The target is an antibiotic biosynthesis monooxygenase from Flavobacteriia. The site lies mainly along a helical stretch of its surface, together with the neighbouring loops and strands, and it mixes exposed aromatic side chains with charged ones. The binder is a nanobody (VHH) of 122 residues.

Target sequence: MTTKVITRLVHLQITIDRCADFEAFVGPRMGRIAAQPGCLGVRLLHGQPGHYFTVSEWVEEKDLEAYRDSSLFAEIWPTVKPWFAAKAEAWTTTQIPF

Starting nanobody: QVQLQESGGGLVQAGGSLRLSCAASGNLSGVWFMGWYRQAPGKEREFVAGITHRGYLAYADSVKGRFTISRDNAKNTVYLQMNSLKPEDTAVYYCAVVRRSDGSRSIDDTYWGQGTQVTVSS

In silico complex, binder last:
């Protein structure tokens, strides 16, 4: 039986005057996300001013769900939420091979 | 919809204690998180403390060791015990409930109480 690796994409818009706080808080915690059971990697990306993306990969969806229910997620999400300039967006995807 | 009833705010001397309560009702399916935020005049709302549906506790660094969050699941109520209060803790305290309801996108909805004033005099 073969499980499909999933890719979780998150887009955050952070108010301009809080971007430095966001990076300083989240950046050092990225390694702890990468160490979560079933996590195959994570990246924090900055695009246009105030626009951030996380791209993470998981062995299967239950591992992502466990992270989202973890004490680490509870440390991060409530802390950064007041800094959002817009509602957060996220997608759970699988790769289409070619 | 979710309805929130906050209580327990007031005026207290520095070093004193207060206990806040927040009772949640309405559509509580998918609630992931219940907790407290605060907003001082001229400042942004900031996270204080919360508890996940699995029972994990989270605290802002500024309140660790002084504040304790707890939950009564039967009453859908969270409590914030605030000890060793400082003038810097003066703020309107808001109860928050976060529901996860969108299966196609990981969008949550946050419901806020009306707020309860906590004033710590020096």
């Amino acid at each position: 039986m073969t499980t499909k690796v999933i890719t979780r994409l998150v887009h955050l818009q952070i108010t301009i005057d809080r971007c430095a706080d966001f990076e300083a808080f989240v950046g050092p915690r990225m390694g702890r996300i990468a160490a979560q059971p079933g996590c195959l990697g994570v990246r924090l990306l900055h695009g246009q001013p105030g626009h951030y993306f996380t791209v993470s990969e998981w062995v299967e969806e239950k591992d992502l769900e466990a992270y989202r229910d973890s004490s680490l997620f509870a440390e991060i999400w409530p802390t950064v939420k007041p800094w959002f300039a817009a509602k957060a967006e996220a997608w759970t995807t699988t790769q289409i091979p070619f | 919809q979710v309805q929130l009833q906050e209580s327990g705010g007031g005026l207290v001397q520095a070093g004193g204690s207060l206990r806040l309560s927040c009772a949640a009702s309405g559509n509580l399916s998918g609630v992931w998180f219940m907790g407290w935020y605060r907003q001082a005049p001229g400042k942004e709302r900031e996270f204080v403390a919360g508890i996940t549906h699995r029972g994990y506790l989270a605290y802002a660094d500024s309140v660790k060791g002084r504040f304790t969050i707890s939950r009564d699941n039967a009453k859908n109520t969270v409590y914030l015990q605030m000890n060793s209060l400082k003038p810097e803790d003066t703020a309107v305290y808001y109860c928050a409930v976060v529901r996860r309801s969108d299966g196609s996108r990981s969008i949550d909805d946050t419901y806020w109480g009306q707020g309860t004033q906590v004033t710590v005099s020096s």

Every structure and outcome described here comes from computational prediction, and no affinity was measured. Residues are numbered sequentially along each chain, not by an antibody scheme.

In the starting model, the nanobody's CDR1 placed Trp32 against a largely nonpolar patch of the target, and framework residues Tyr37 and Phe47 met the nearby target prolines. CDR2 lay over target residues Asp69 to Ser71, while CDR3 made salt bridges to the target's Asp69, Lys81 and Lys87. Each design added one mutation to the working design, meaning the best so far, and was compared with it.

The first design changed Ala58 to Tyr in CDR2, where the alanine only grazed the target's Ala74. It scored far below the starting nanobody. The complex could not be modelled with confidence, so no contacts explain the result, though a tyrosine ring may be too large for the space.

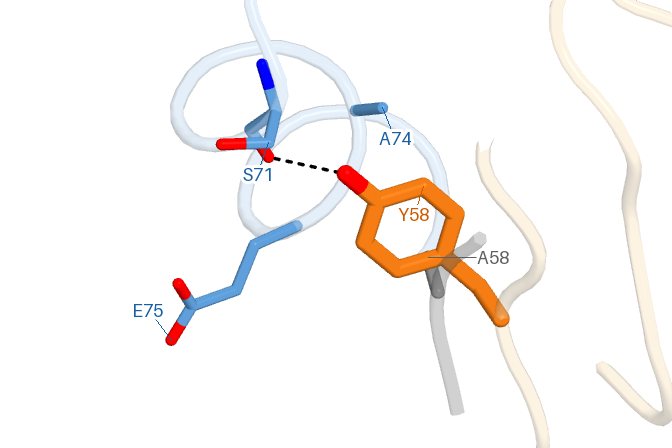
Ala58 to Tyr, with the old side chain in gray, the new one in orange, and target residues Ser71, Ala74 and Glu75 in blue. Only one of the repeated predictions is pictured each time, with dashes for its possible hydrogen bonds; only those that persist from model to model count as bonds in the text.

In CDR3, Ser106 lay at the edge of contact with the target's Arg8, Arg68 and Ala90. Mutating Ser106 to Arg was expected to reduce affinity greatly. The arginine found no lasting partner, and the binder's Thr110 came away from target Lys81. A long, positive side chain is plausibly unwelcome beside the target's arginines.

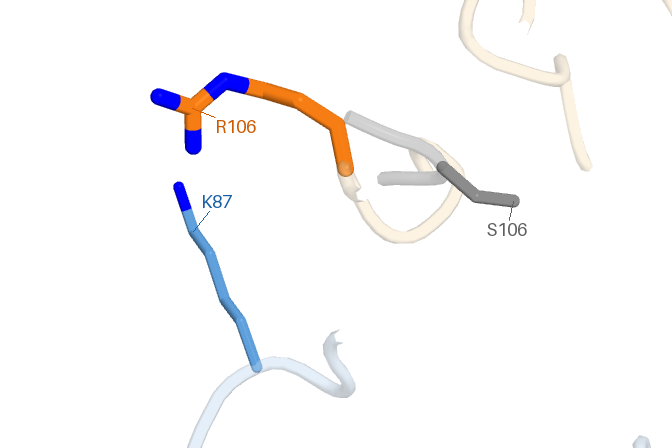
Ser106 to Arg near target Lys87, with the old binder overlaid on the new pose.

The adjacent binder residue, which brushed target Ala88, was changed from Ile107 to Asp. Predicted affinity was lower. The aspartate rested against target Lys87, and the binder's Tyr37 gained contact with target Pro78, but these apparently did not make up for replacing a hydrophobic side chain with a charged one.

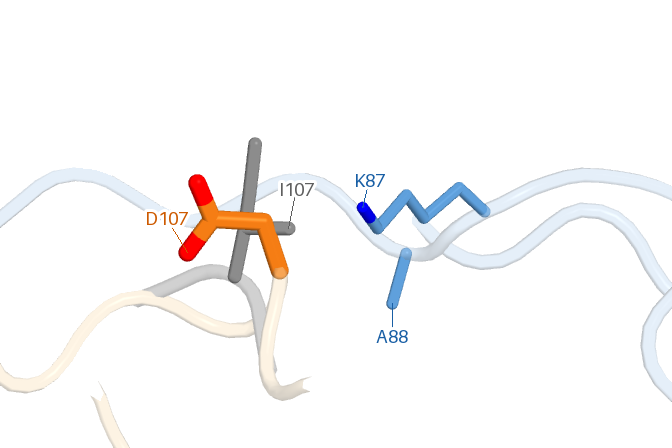
Ile107 to Asp, with target Lys87 and Ala88.

Phe33 to Leu altered a CDR1 residue that sat against the target's Pro78. This design was expected to be a stronger binder, and it became the working design. The leucine hardly reached Pro78, and binder Thr110 lost its packing with target Lys81. However, binder Arg105 now formed a backbone-to-backbone hydrogen bond with target Ala90 and lay against target Trp91. The benefit may therefore be indirect, with the smaller side chain letting CDR3 settle along the target's strand.

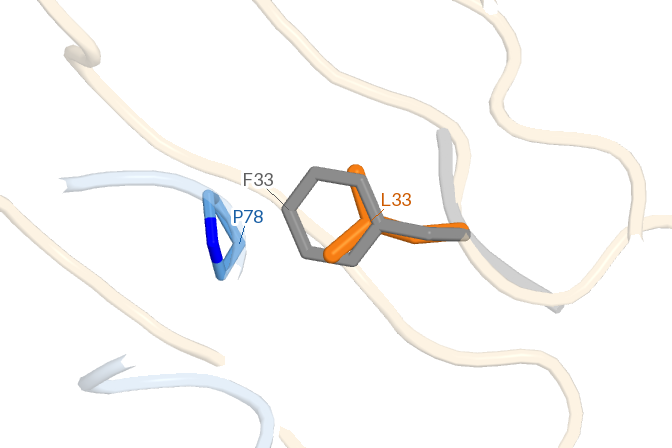
Phe33 to Leu, with target Pro78.

Next came Trp32 to Phe, at the CDR1 position that covered the target's Phe73, Ala74, Trp77 and Pro78. The design scored far below the working design, and the nanobody could not be placed reliably. Phenylalanine offers less surface than tryptophan, which may have mattered in this sequence, but there was no trustworthy structure to confirm that.

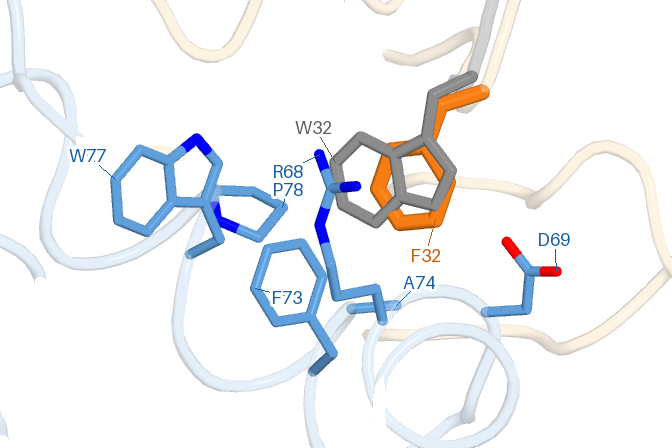
Trp32 to Phe, with target Arg68, Asp69, Phe73, Ala74, Trp77 and Pro78.

Besides its contacts with target Ala90 and Trp91, the binder's Arg105 made a salt bridge to target Glu89. Arg105 to Pro was expected to enhance affinity, and it was carried forward with Leu33. The salt bridge was gone, but the proline lay against Glu89 and Trp91 and kept the backbone hydrogen bond to Ala90. Proline restricts the backbone while its carbonyl can still accept a hydrogen bond, so it may hold the loop in a shape that suits this strand.

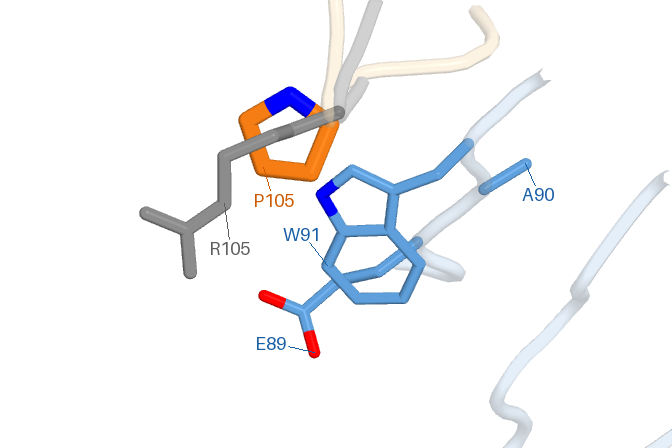
Arg105 to Pro, beside target Glu89, Ala90 and Trp91.

In this working design, Ile107 was nestled among the target's Trp77, Ala88, Glu89 and Ala90. Changing Ile107 to His was expected to hurt. The histidine touched target Lys87 instead, binder Pro105 lost its backbone bond to Ala90, and binder His53 left target Asp69. A flat, polar ring probably fits this spot less well than a branched aliphatic chain.

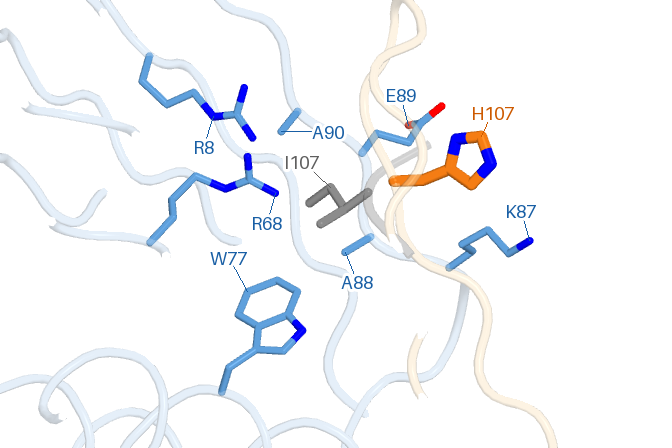
Ile107 to His, with target Arg8, Arg68, Trp77 and Lys87 through Ala90.

Ile107 to Asn put an amide of similar size in place of the same isoleucine. Predicted affinity was much lower. The asparagine held no consistent contact, and the loop rearranged. Binder Pro105 moved from target Ala90 and Trp91 to Trp77 and Ala88, binder Gly103 hydrogen-bonded to target Arg8, and binder Asp108 lost its bond to Trp77. Aspartate, histidine and asparagine all scored below isoleucine, which suggests that hydrophobic packing here helps position CDR3.

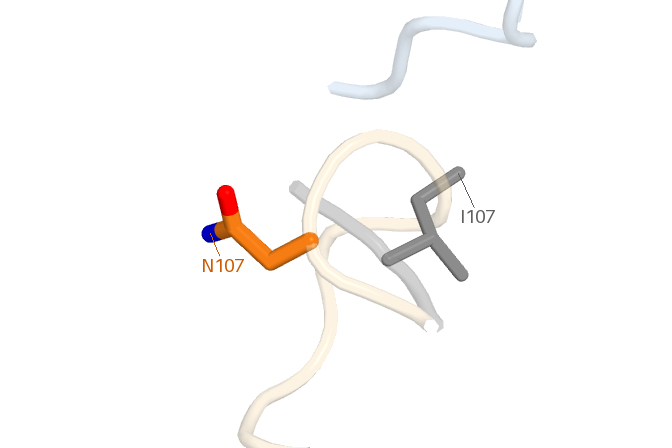
Ile107 to Asn, with the old binder overlaid on the new pose.

The binder's Asp108 made a hydrogen bond to target Trp77 and a salt bridge to target Lys81. Asp108 to Asn, which keeps the shape and removes the charge, was expected to give a much weaker binder. Both interactions disappeared, as did the backbone bond from binder Pro105 to target Ala90. The asparagine leaned on Trp77, and both it and binder Trp32 hydrogen-bonded to target Arg68. The negative charge seems to help anchor the loop at Lys81.

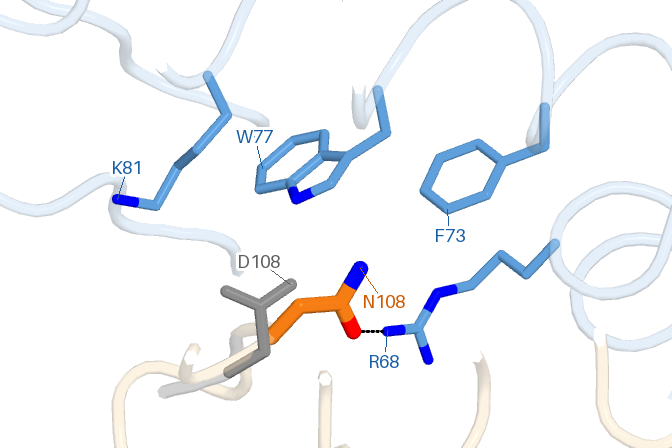
Asp108 to Asn, with target Arg68, Phe73, Trp77 and Lys81.

Arg100 to Val replaced a CDR3 residue that formed a salt bridge with target Asp69. The arginine also lay along target Arg68 and hydrogen-bonded to its backbone, bringing like charges close together. The design scored far below the working design and yielded no dependable model of the complex. A short, nonpolar valine cannot supply those polar interactions, which probably outweighed any repulsion.

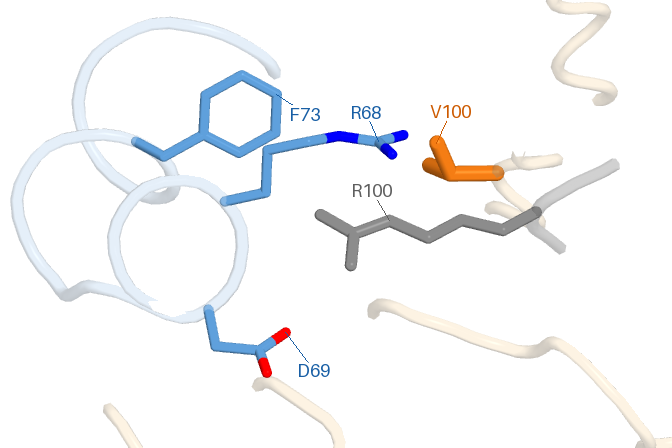
Arg100 to Val, with target Arg68, Asp69 and Phe73.

Asp108 to Glu kept the charge of the residue bonded to target Trp77 and Lys81 and lengthened it by one carbon. This was expected to reduce affinity sharply. The glutamate preserved both bonds, and binder Ser106 gained contact with target Ala90. However, binder Pro105 lost its backbone bond to Ala90, and binder Ile107 lifted off target Trp77 and Ala88. The extra length likely displaced the loop, so a mutation can keep its own contacts while costing its neighbours theirs.

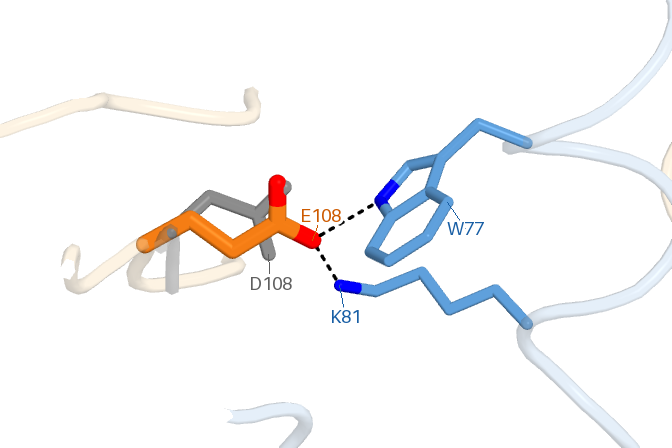
Asp108 to Glu, with target Trp77 and Lys81.

Near the base of CDR3, Val98 to Ile added a carbon to a side chain that only just reached the target's Lys81. Predicted affinity was higher, and Ile98 joined Leu33 and Pro105 in the working design. The isoleucine now packed against Lys81, with no other contacts changing. Much of a lysine side chain is hydrocarbon, so the gain probably came from filling a small gap beside it.

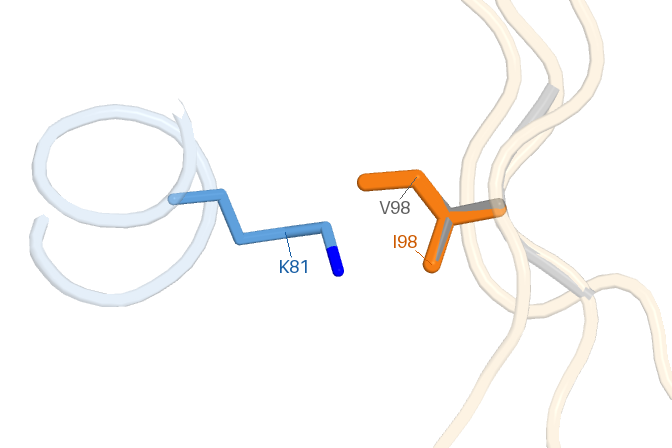
Val98 to Ile, with target Lys81.

Trp32 to Phe was then made in this updated sequence, where the tryptophan still covered target Phe73, Ala74, Trp77 and Pro78. It scored about level with the working design and was not adopted. The phenylalanine kept contact with only Phe73 and Ala74, while binder His53 gained a hydrogen bond to target Asp69. The same mutation had earlier scored far below its parent, so Pro105, Ile98 or both may have made the interface less dependent on the larger ring.

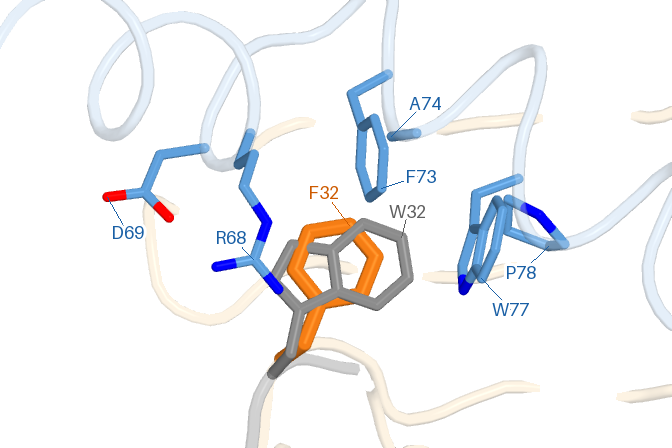
Trp32 to Phe, among target Arg68, Asp69, Phe73, Ala74, Trp77 and Pro78.

Trp32 to Val exchanged the ring on that same patch for a small, branched side chain. The result was expected to be a far weaker binder. The valine made no persistent contact with the target, presumably because it was too short. The position appears to need an aromatic ring's reach, with phenylalanine sufficient only in some sequences.

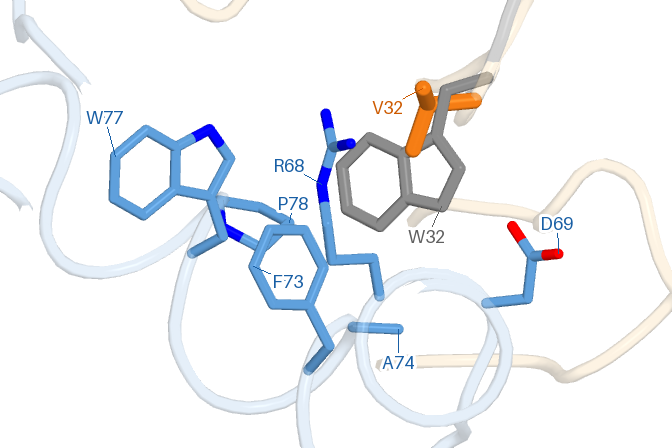
Trp32 to Val, with target Arg68, Asp69, Phe73, Ala74, Trp77 and Pro78.

In CDR2, Thr52 made only a glancing contact with target Ala74. Thr52 to His was expected to hurt considerably. The new histidine and its neighbour His53 both hydrogen-bonded to target Asp69, but binder Arg100 lost its salt bridge to that residue. The binder's Tyr56 and Ala58 also came away from Asp69 and Ala74, respectively. The bulkier side chain seems to have won its contacts by displacing more valuable ones.

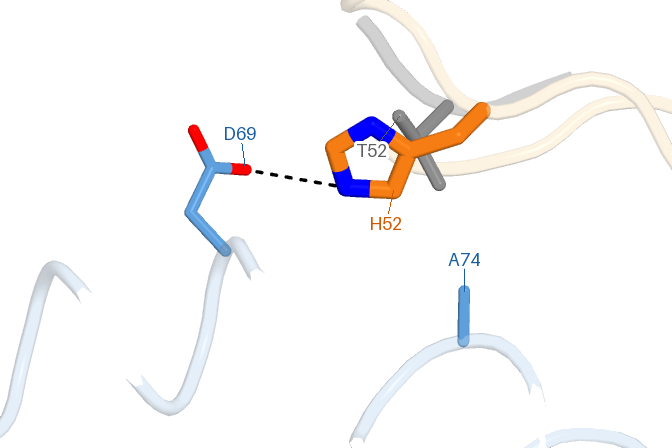
Thr52 to His, with target Asp69 and Ala74.

Arg54 to Asn changed a CDR2 residue that rested on target Asp69 and formed a salt bridge with it. Predicted affinity was essentially unchanged, and the working design kept its arginine. The asparagine hydrogen-bonded to the backbone of Asp69, and binder His53 also gained a bond to that residue, which may have offset the lost salt bridge.

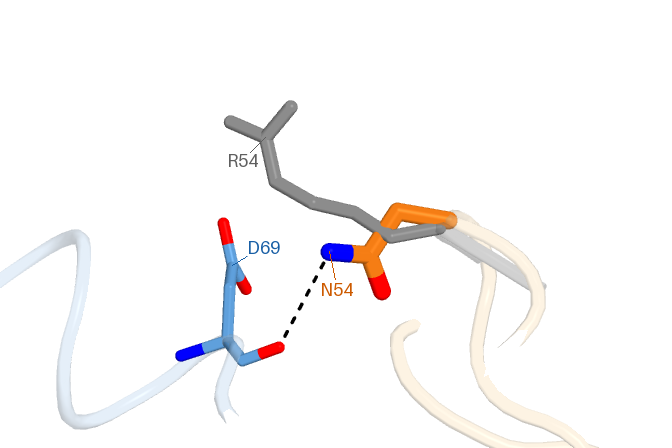
Arg54 to Asn, with target Asp69.

The best design overall carried Phe33 to Leu, Val98 to Ile and Arg105 to Pro. It scored far above the starting nanobody, and its interface was predicted with confidence.

Final nanobody: QVQLQESGGGLVQAGGSLRLSCAASGNLSGVWLMGWYRQAPGKEREFVAGITHRGYLAYADSVKGRFTISRDNAKNTVYLQMNSLKPEDTAVYYCAVIRRSDGSPSIDDTYWGQGTQVTVSS

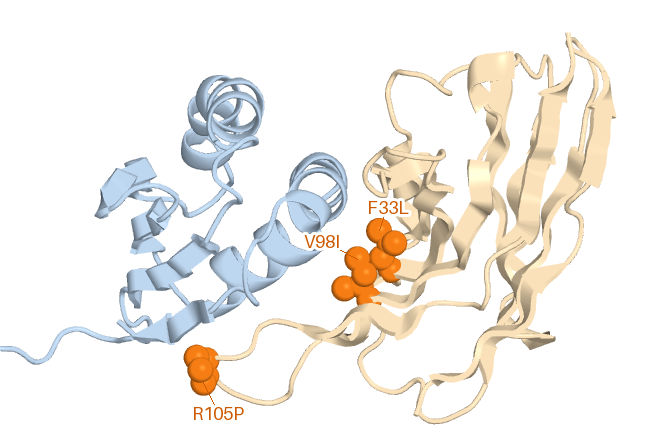
The final complex, with the target in pale blue, the nanobody in pale orange, and the side chains that differ from the start as orange spheres.

Against this target, the predictions favor a CDR3 that lies along the strand from target Glu89 to Trp91 and hydrogen-bonds to the backbone of Ala90. Proline at binder position 105 suits that arrangement, as does a hydrophobic isoleucine at 107 beside target Trp77. Position 108 favors both the charge and the short length of aspartate for bonding to target Trp77 and Lys81, and isoleucine at 98 adds packing against the same lysine. Arginine is favored at 100, where it engages target Arg68 and Asp69.

In CDR1, the models prefer a large aromatic residue at 32, most dependably tryptophan, over the target patch from Phe73 to Pro78, and leucine rather than phenylalanine at 33. Position 54 in CDR2 accepts either arginine or asparagine. The binder's Tyr37, Glu44, Phe47, His53, Tyr56, Ser104 and Asp109 also contact the target but were never varied. The predictions argue against bulky replacements at 52 and 58, arginine at 106, polar residues at 107, and valine at 32 or 100. More generally, they disfavor a new local contact that comes at the price of pulling CDR3 off the target's strand.